Side-chain swaps in a nanobody against a Roseateles DUF2917 protein

The starting design is a nanobody (VHH) modeled with its CDRs and part of its framework against a largely hydrophobic, strand-rich patch of a DUF2917 domain-containing protein from Roseateles. All structures and binding effects here come from computation, with no experiment behind them. Numbering runs sequentially along each chain rather than by an antibody scheme.

Target: MDSTITRTEITALPGSQRQQLELPASAASQLLKLRPGQRLLVQVSQGCLWLTRDGHLDDIFLPRGAQLQLQQAGNYRLGAFGPADAAVITSAL

Starting binder: QVQLQESGGGLVQAGGSLRLSCAASGSSFGSLMATWYRQAPGKQREWVATMAADETGRYASSVEGRFTLSRDNAKNTVYLQMNSLKPEDTAVYYCNLTSYSGEYWGQGTQVTVSS

A model of the two together, with the target as the first chain:
């Protein structure tokens, strides 16, 4: 007996798909998982971004208007740096 | 309160160099993220370069390889060394400092690159 339905909704889609991620200054960081072979462009649209990758010591800080490509699979944690809420736009590459 | 003063702008021929300074007063500098933006007439302000407290620099693709950030924590000053300047680098350059508790802007310094 086979009852096959979509098992997982994948948020990262190919092409020009864009997603906005809100990062309130008062909230805990949010998790972004990048699978092997996936690449994302992260653009900071509001505030300042704090970003780290699990298992790595380097923190990355980006101001409004900056961009960063994520190319290595892993778990990334994103949050606001500074007093203002942050927001990023992620785009599949 | 932190106050910022940009300096070092001016008129320069294409291919020339300028060094911009952003001096902060009134606050501890060691935890600050320093950013340069620029705005040409009729255009939106665009990100140029950012240096985090660990002194890692990141640059917009349009300036990478030509512009270099540095900082002097004893003087609470961030520098933007601009080499191989092009007419399209003409803009008002703004310094921004961000900490956990505040964001601070300078008033801007004009850079004009003539052909």
């Amino acid at each position: 007996m086979d009852s096959t339905i979509t098992r997982t909704e994948i948020t990262a889609l190919p092409g020009s798909q864009r997603q906005q991620l809100e990062l309130p200054a008062s909230a805990a960081s949010q998790l972004l998982k990048l699978r092997p072979g996936q690449r994302l462009l992260v653009q900071v649209s509001q505030g300042c971004l704090w970003l780290t990758r699990d298992g790595h010591l380097d923190d990355i800080f980006l101001p409004r208007g900056a961009q960063l490509q994520l190319q290595q699979a892993g778990n990334y944690r994103l949050g606001a740096f500074g007093p203002a809420d942050a927001a990023v736009i992620t785009s599949a590459l | 309160q932190v106050q910022l003063q940009e300096s070092g702008g001016g008129l320069v021929q294409a291919g020339g160099s300028l060094r911009l300074s952003c001096a902060a007063s009134g606050s501890s500098f060691g935890s600050l993220m320093a950013t340069w933006y620029r705005q040409a007439p009729g255009k939106q302000r665009e990100w140029v370069a950012t240096m985090a407290a660990d002194e890692t620099g990141r640059y917009a693709s349009s300036v990478e390889g030509r512009f270099t950030l540095s900082r002097d924590n004893a003087k609470n000053t961030v520098y933007l060394q601009m080499n191989s300047l092009k007419p399209e680098d003409t803009a008002v350059y703004y310094c921004n400092l961000t900490s956990y508790s505040g964001e601070y802007w300078g008033q801007g310094t004009q850079v004009t690159v003539s052909s």

In the binder's CDR1, Met33 lies against target Cys48, Phe61, Pro63 and Phe81, and Thr35 meets Pro63. From CDR2, Thr50, Ala52 and Arg58 contact target Pro63, Phe61 and Ile60, respectively. In CDR3, Thr98 sits against target Cys48 and Phe81, with Tyr100 also on Phe81. The framework adds Trp47, over target Pro63, Gly65 and Ala66, and Tyr37, hydrogen-bonded to the backbone of target Arg64. Every swap below is in the binder.

Trial 1. When Thr35 to Gln and Tyr100 to Arg are modeled together, the complex is destabilized relative to the start. The old residues rest on target Pro63 and Phe81, while the variant cannot be placed reliably. Long polar side chains may suit these nonpolar rings poorly, though either swap could be responsible.

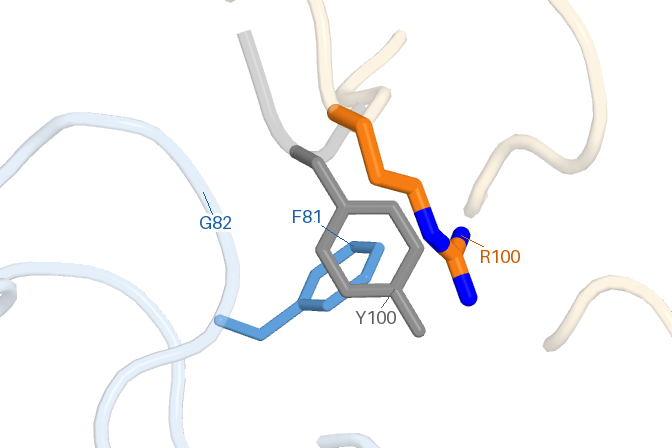
Tyr100 to Arg, laid onto the earlier pose near target Phe81 and Gly82, with the old side chain gray, the new one orange and target residues blue. In every panel, a dashed line is a polar contact in that particular model; the description keeps to bonds found in a majority of the models.

Trial 2. Carrying Ser31 to Arg and Ser101 to Asp, the binder is probably weaker than the start. The serines only graze target Phe81 and Pro83, respectively, yet replacing them leaves the pose uncertain. Such light contacts don't explain the loss, and the starting design stays.

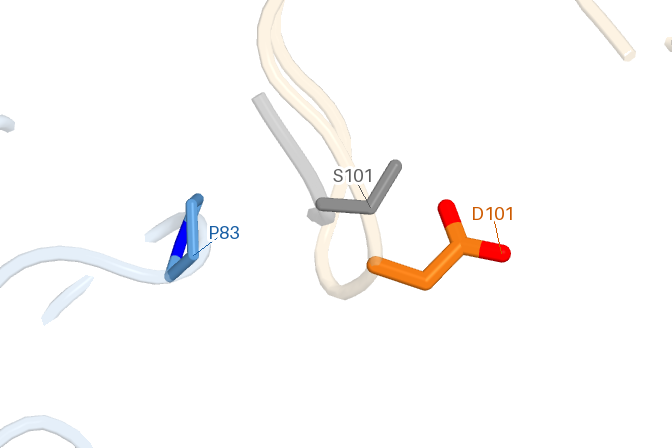
Ser101 to Asp, with target Pro83.

Trial 3. In this binder, Tyr100 to Trp boosts predicted binding. Tyr reaches only target Phe81, whereas Trp keeps that contact and adds Trp50 and Phe61. The larger indole ring likely covers more of this aromatic cluster. This becomes the best design so far.

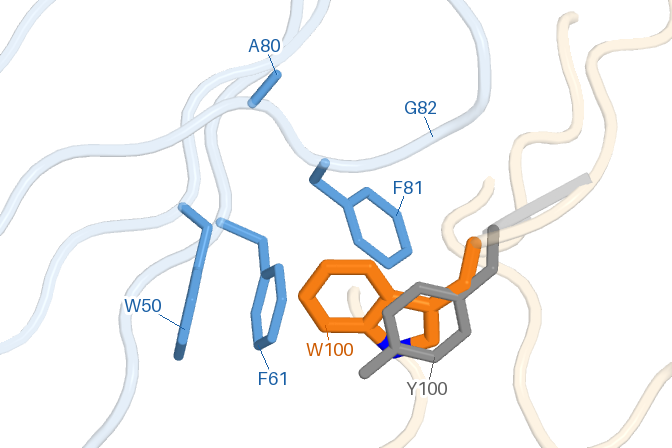
Tyr100 to Trp among target Trp50, Phe61, Ala80, Phe81 and Gly82.

Trial 4. The computed verdict on Ser99 to Asp with Glu103 to Asp is worse binding than the best design so far. Position 99 skims target Phe81, Gly82 and Pro83 before and after, while the shorter acid at 103 loses a faint touch on Pro83. That small change says little about the cause, and neither swap is kept.

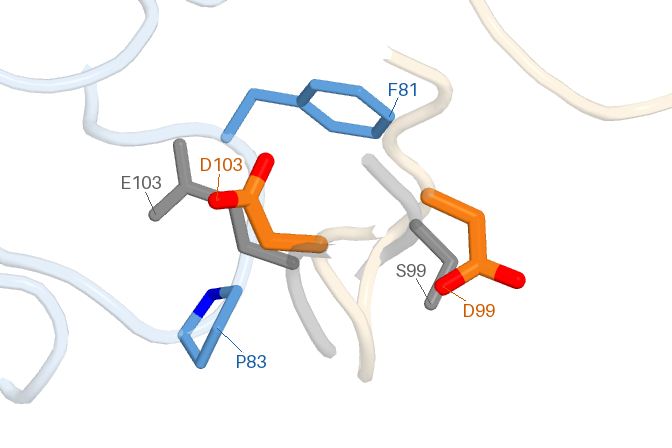
Ser99 to Asp and Glu103 to Asp, near target Phe81 and Pro83.

Trial 5. With Met33 to Arg and Trp100 to Pro, predicted affinity falls far below the best design so far. Both original residues contact target Phe61 and Phe81, and without them no dependable pose emerges. Arg would bring charge into a greasy site, while Pro removes the indole and constrains the loop. Either could be costly.

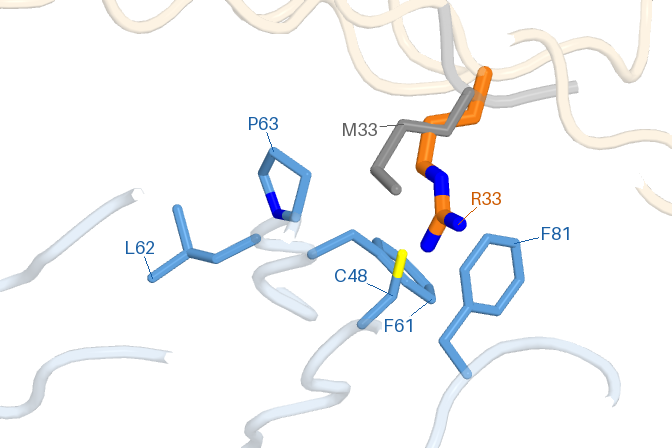
Met33 to Arg, laid onto the earlier pose by target Cys48, Phe61, Leu62, Pro63 and Phe81.

Trial 6. When Arg58 to Tyr and Trp100 to Ser are modeled, the complex is strongly destabilized and its arrangement becomes uncertain. Arg58 only brushes target Ile60, Leu62 and Leu68 in the best design so far, while Trp100 lies against Trp50, Phe61 and Phe81. Losing the big ring is the likelier cause, although the pair doesn't isolate it.

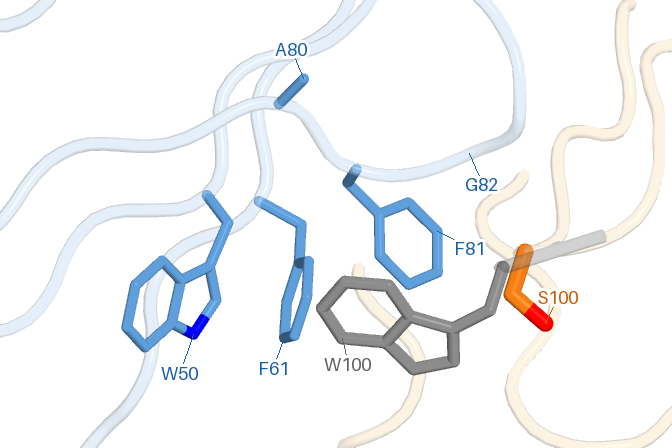
Trp100 to Ser, with target Trp50, Phe61, Ala80, Phe81 and Gly82.

Trial 7. Carrying Met33 to Leu and Ser101 to Glu, the binder is probably stronger than the best design so far. Leu keeps target Phe61 and Phe81 but gives up Cys48 and Pro63, and binder Trp100 loses Phe61. Glu101, like Ser, just grazes target Pro83. The contacts thin out, so they don't explain the gain, though the less flexible Leu might fit the phenyl rings well. Both swaps carry forward.

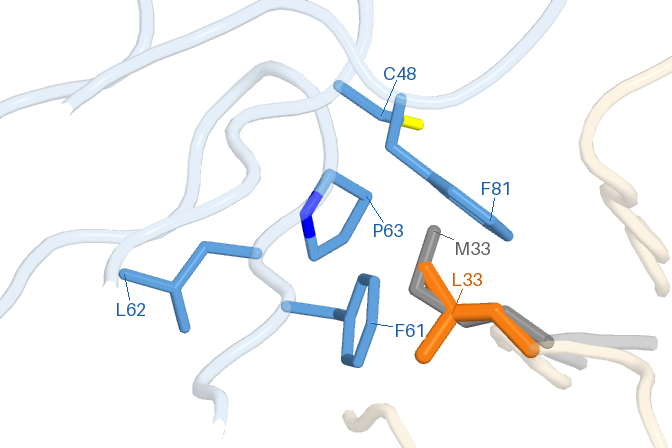
Met33 to Leu beside target Cys48, Phe61, Leu62, Pro63 and Phe81.

Trial 8. Here Leu33 to Ile plus Gly102 to Asn sharply reduces predicted binding. Ile still meets target Phe61 and Phe81, and position 102 still skims Pro83, but binder Thr98 loses target Cys48. Ile's branch near the backbone, or the loss of glycine's freedom, may shift CDR3. Both are dropped.

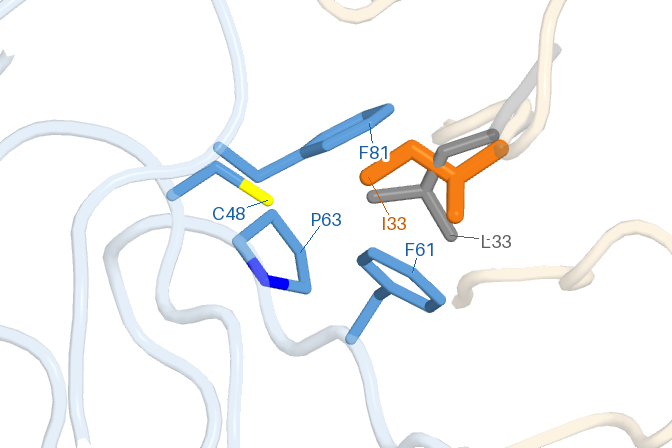
Leu33 to Ile, with target Cys48, Phe61, Pro63 and Phe81.

Trial 9. For Ala52 to Met, the computed verdict is much worse binding. Ala has no steady target contact in the best design so far, while Met reaches target Ile60 and Phe61. That looks like a sensible hydrophobic match, so the contacts don't account for the result. Ala stays.

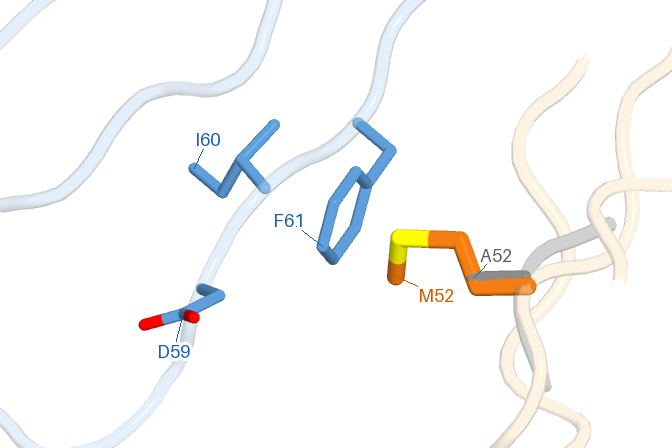
Ala52 to Met near target Asp59, Ile60 and Phe61.

Trial 10. With Ala53 to Gln and Thr98 to Leu, predicted affinity rises above the best design so far. Gln reaches target Phe61, where Ala had no steady contact. Leu keeps Thr's partners, target Cys48 and Phe81, and binder Trp100 gains target Gly82. Trading a hydroxyl for more hydrocarbon plausibly suits this nonpolar spot, but the credit can't be divided. Both are kept.

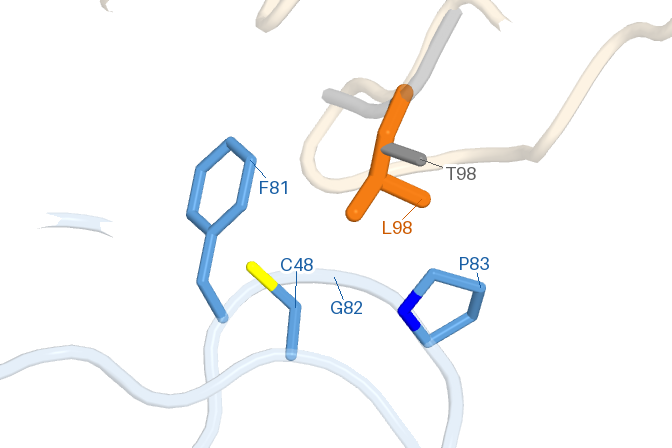
Thr98 to Leu, with target Cys48, Phe81, Gly82 and Pro83.

Trial 11. When Ala52 to Met is modeled on this updated binder, the complex is destabilized, though less severely than in trial 9. Ala now lightly touches target Phe61, and Met again lies against Ile60 and Phe61. The added contact may carry a cost in fit within this version of CDR2. Ala remains.

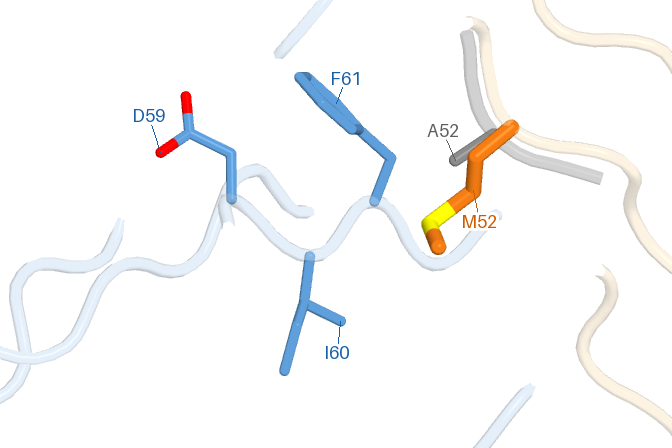
Ala52 to Met in the updated binder, beside target Asp59, Ile60 and Phe61.

Trial 12. Carrying Thr50 to Val and Gly57 to Thr, the binder is probably far weaker than the best design so far. Val sits on target Pro63 just as Thr does, and position 57 has no steady contact either way. Elsewhere, binder Gln53 loses target Phe61 and binder Trp100 loses target Trp50, which suggests a shift in seating. The pair is set aside.

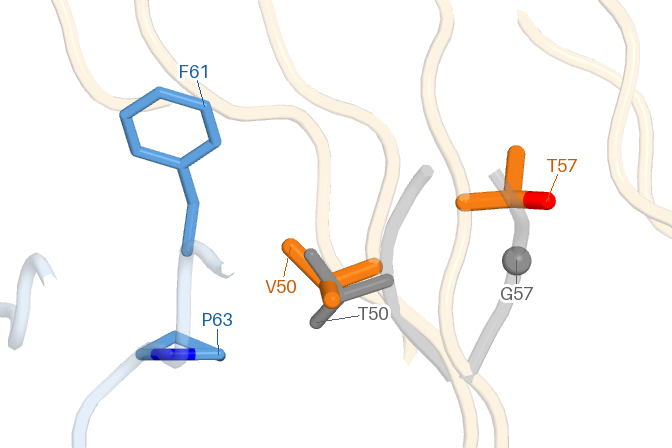
Thr50 to Val and Gly57 to Thr, with target Phe61 and Pro63.

Trial 13. In this binder, Ser99 to Asp leaves predicted binding about the same. Both residues skim target Phe81, Gly82 and Pro83, although binder Gln53 loses target Phe61. This hints that Glu103 to Asp was the problem in trial 4, but the background has changed since then. Ser99 stays.

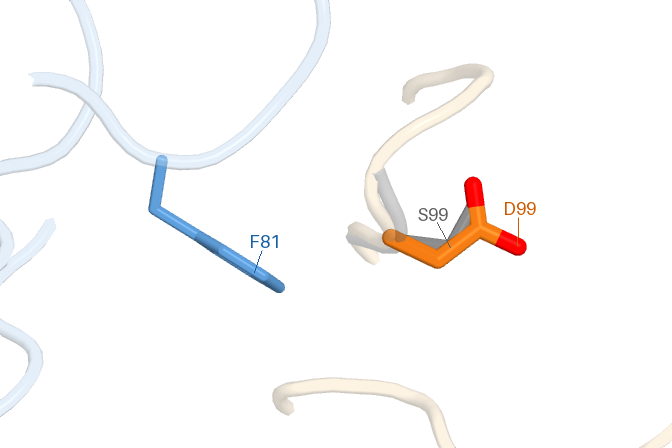
Ser99 to Asp next to target Phe81.

Trial 14. The computed verdict on Leu33 to Tyr with Leu98 to Ala is much worse binding. Together the leucines cover target Cys48, Phe61 and Phe81, and the variant has no trustworthy placement. Tyr may crowd its site while Ala leaves a gap, so the best design so far keeps both leucines.

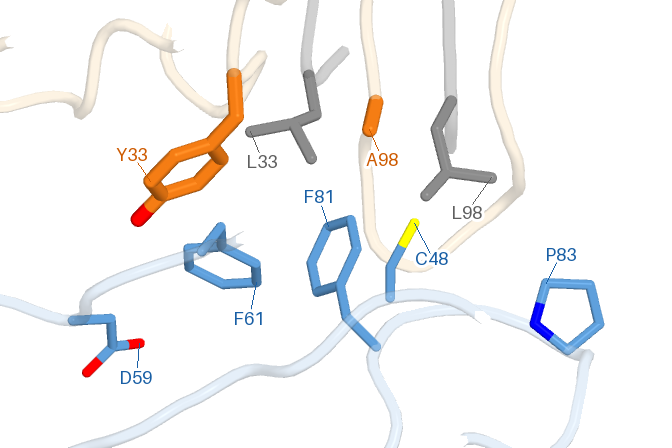
Leu33 to Tyr and Leu98 to Ala, with target Cys48, Asp59, Phe61, Phe81 and Pro83.

Trial 15. With Ser31 to Arg, Thr50 to Val, Ala52 to Met and Gly57 to Thr, predicted affinity rises above the best design so far. Val holds target Pro63, and Met extends Ala's light touch on Phe61 into packing against Ile60 and Phe61. Arg31 loses Ser's faint contact with target Phe81, and position 57 still has no steady partner. Binder Arg58 lets go of target Ile60, and Trp100 of Gly82.

Each of these swaps appeared earlier in a losing variant, and Met52 made the same contacts then. Perhaps the changes at 50 and 57 let CDR2 accommodate Met, but the contacts don't establish that, and Arg31 may matter too. All four carry forward.

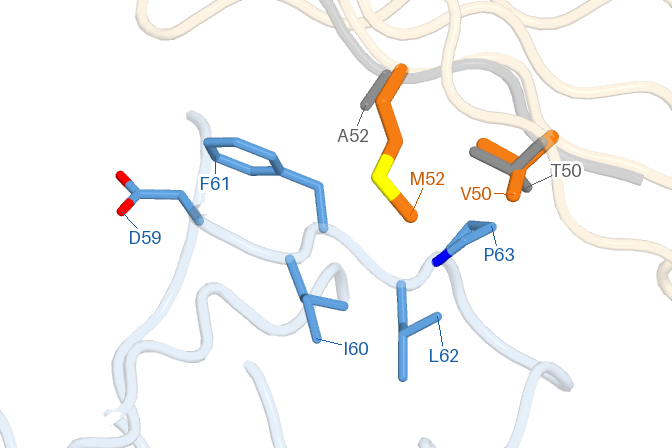
Ala52 to Met and Thr50 to Val along target Asp59, Ile60, Phe61, Leu62 and Pro63.

Trial 16. When Thr35 to Ser and Leu98 to Glu are modeled, the complex is strongly destabilized. Ser, lacking Thr's methyl, only brushes target Pro63. Glu keeps target Phe81 but loses Cys48, and puts a charge against a nonpolar surface. Both changes plausibly weaken hydrophobic packing, and neither is kept.

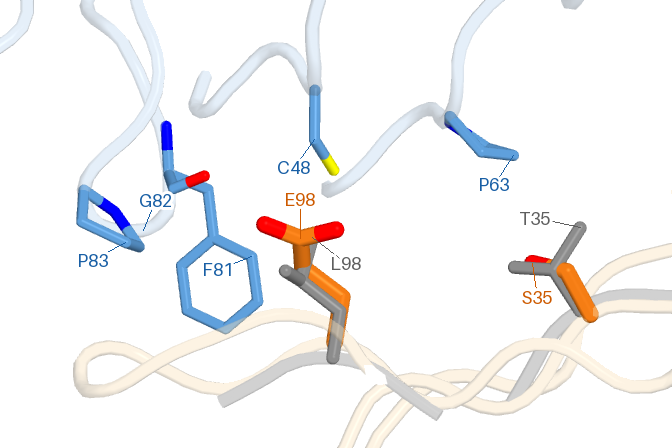
Leu98 to Glu and Thr35 to Ser, with target Cys48, Pro63, Phe81, Gly82 and Pro83.

The best design overall comes from trial 15. It has a confidently modeled interface and is predicted to bind far better than the start. Its new residues are Arg31, Leu33, Val50, Met52, Gln53, Thr57, Leu98, Trp100 and Glu101.

Final binder: QVQLQESGGGLVQAGGSLRLSCAASGSSFGRLLATWYRQAPGKQREWVAVMMQDETTRYASSVEGRFTLSRDNAKNTVYLQMNSLKPEDTAVYYCNLLSWEGEYWGQGTQVTVSS

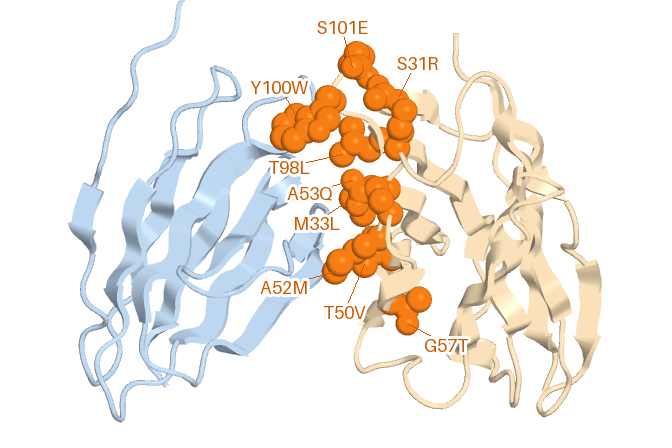
The whole final complex, with the target pale blue, the binder pale orange and side chains that differ from the start as orange spheres.

For this target, the predictions favor well-fitted hydrophobic cover over Phe61, Phe81 and their neighbors. The clearest preference is a large aromatic at binder position 100, where Trp meets target Trp50 and Phe81. Medium aliphatic side chains suit positions 33 and 98, with Leu33 against target Phe61 and Phe81, and Leu98 against Cys48 and Phe81. Target Pro63 is covered by the binder's compact Thr35 and Val50 and its framework Trp47, while Tyr37 retains the hydrogen bond to the backbone of target Arg64. Binder Gln53 adds contact with target Phe61, and Met52 with Ile60 and Phe61, though Met is favored only in the company of Arg31, Val50 and Thr57.

The predictions argue against charge at binder positions 33, 98 and 100, shrinking 98 or 100, and replacing Thr35 with Gln or Ser, with the caveat that all of these were tested in pairs. Charge is tolerated at the rim, at 31, 99 and 101. More contact alone does not ensure better predicted binding, so CDR2 swaps are best judged in combination.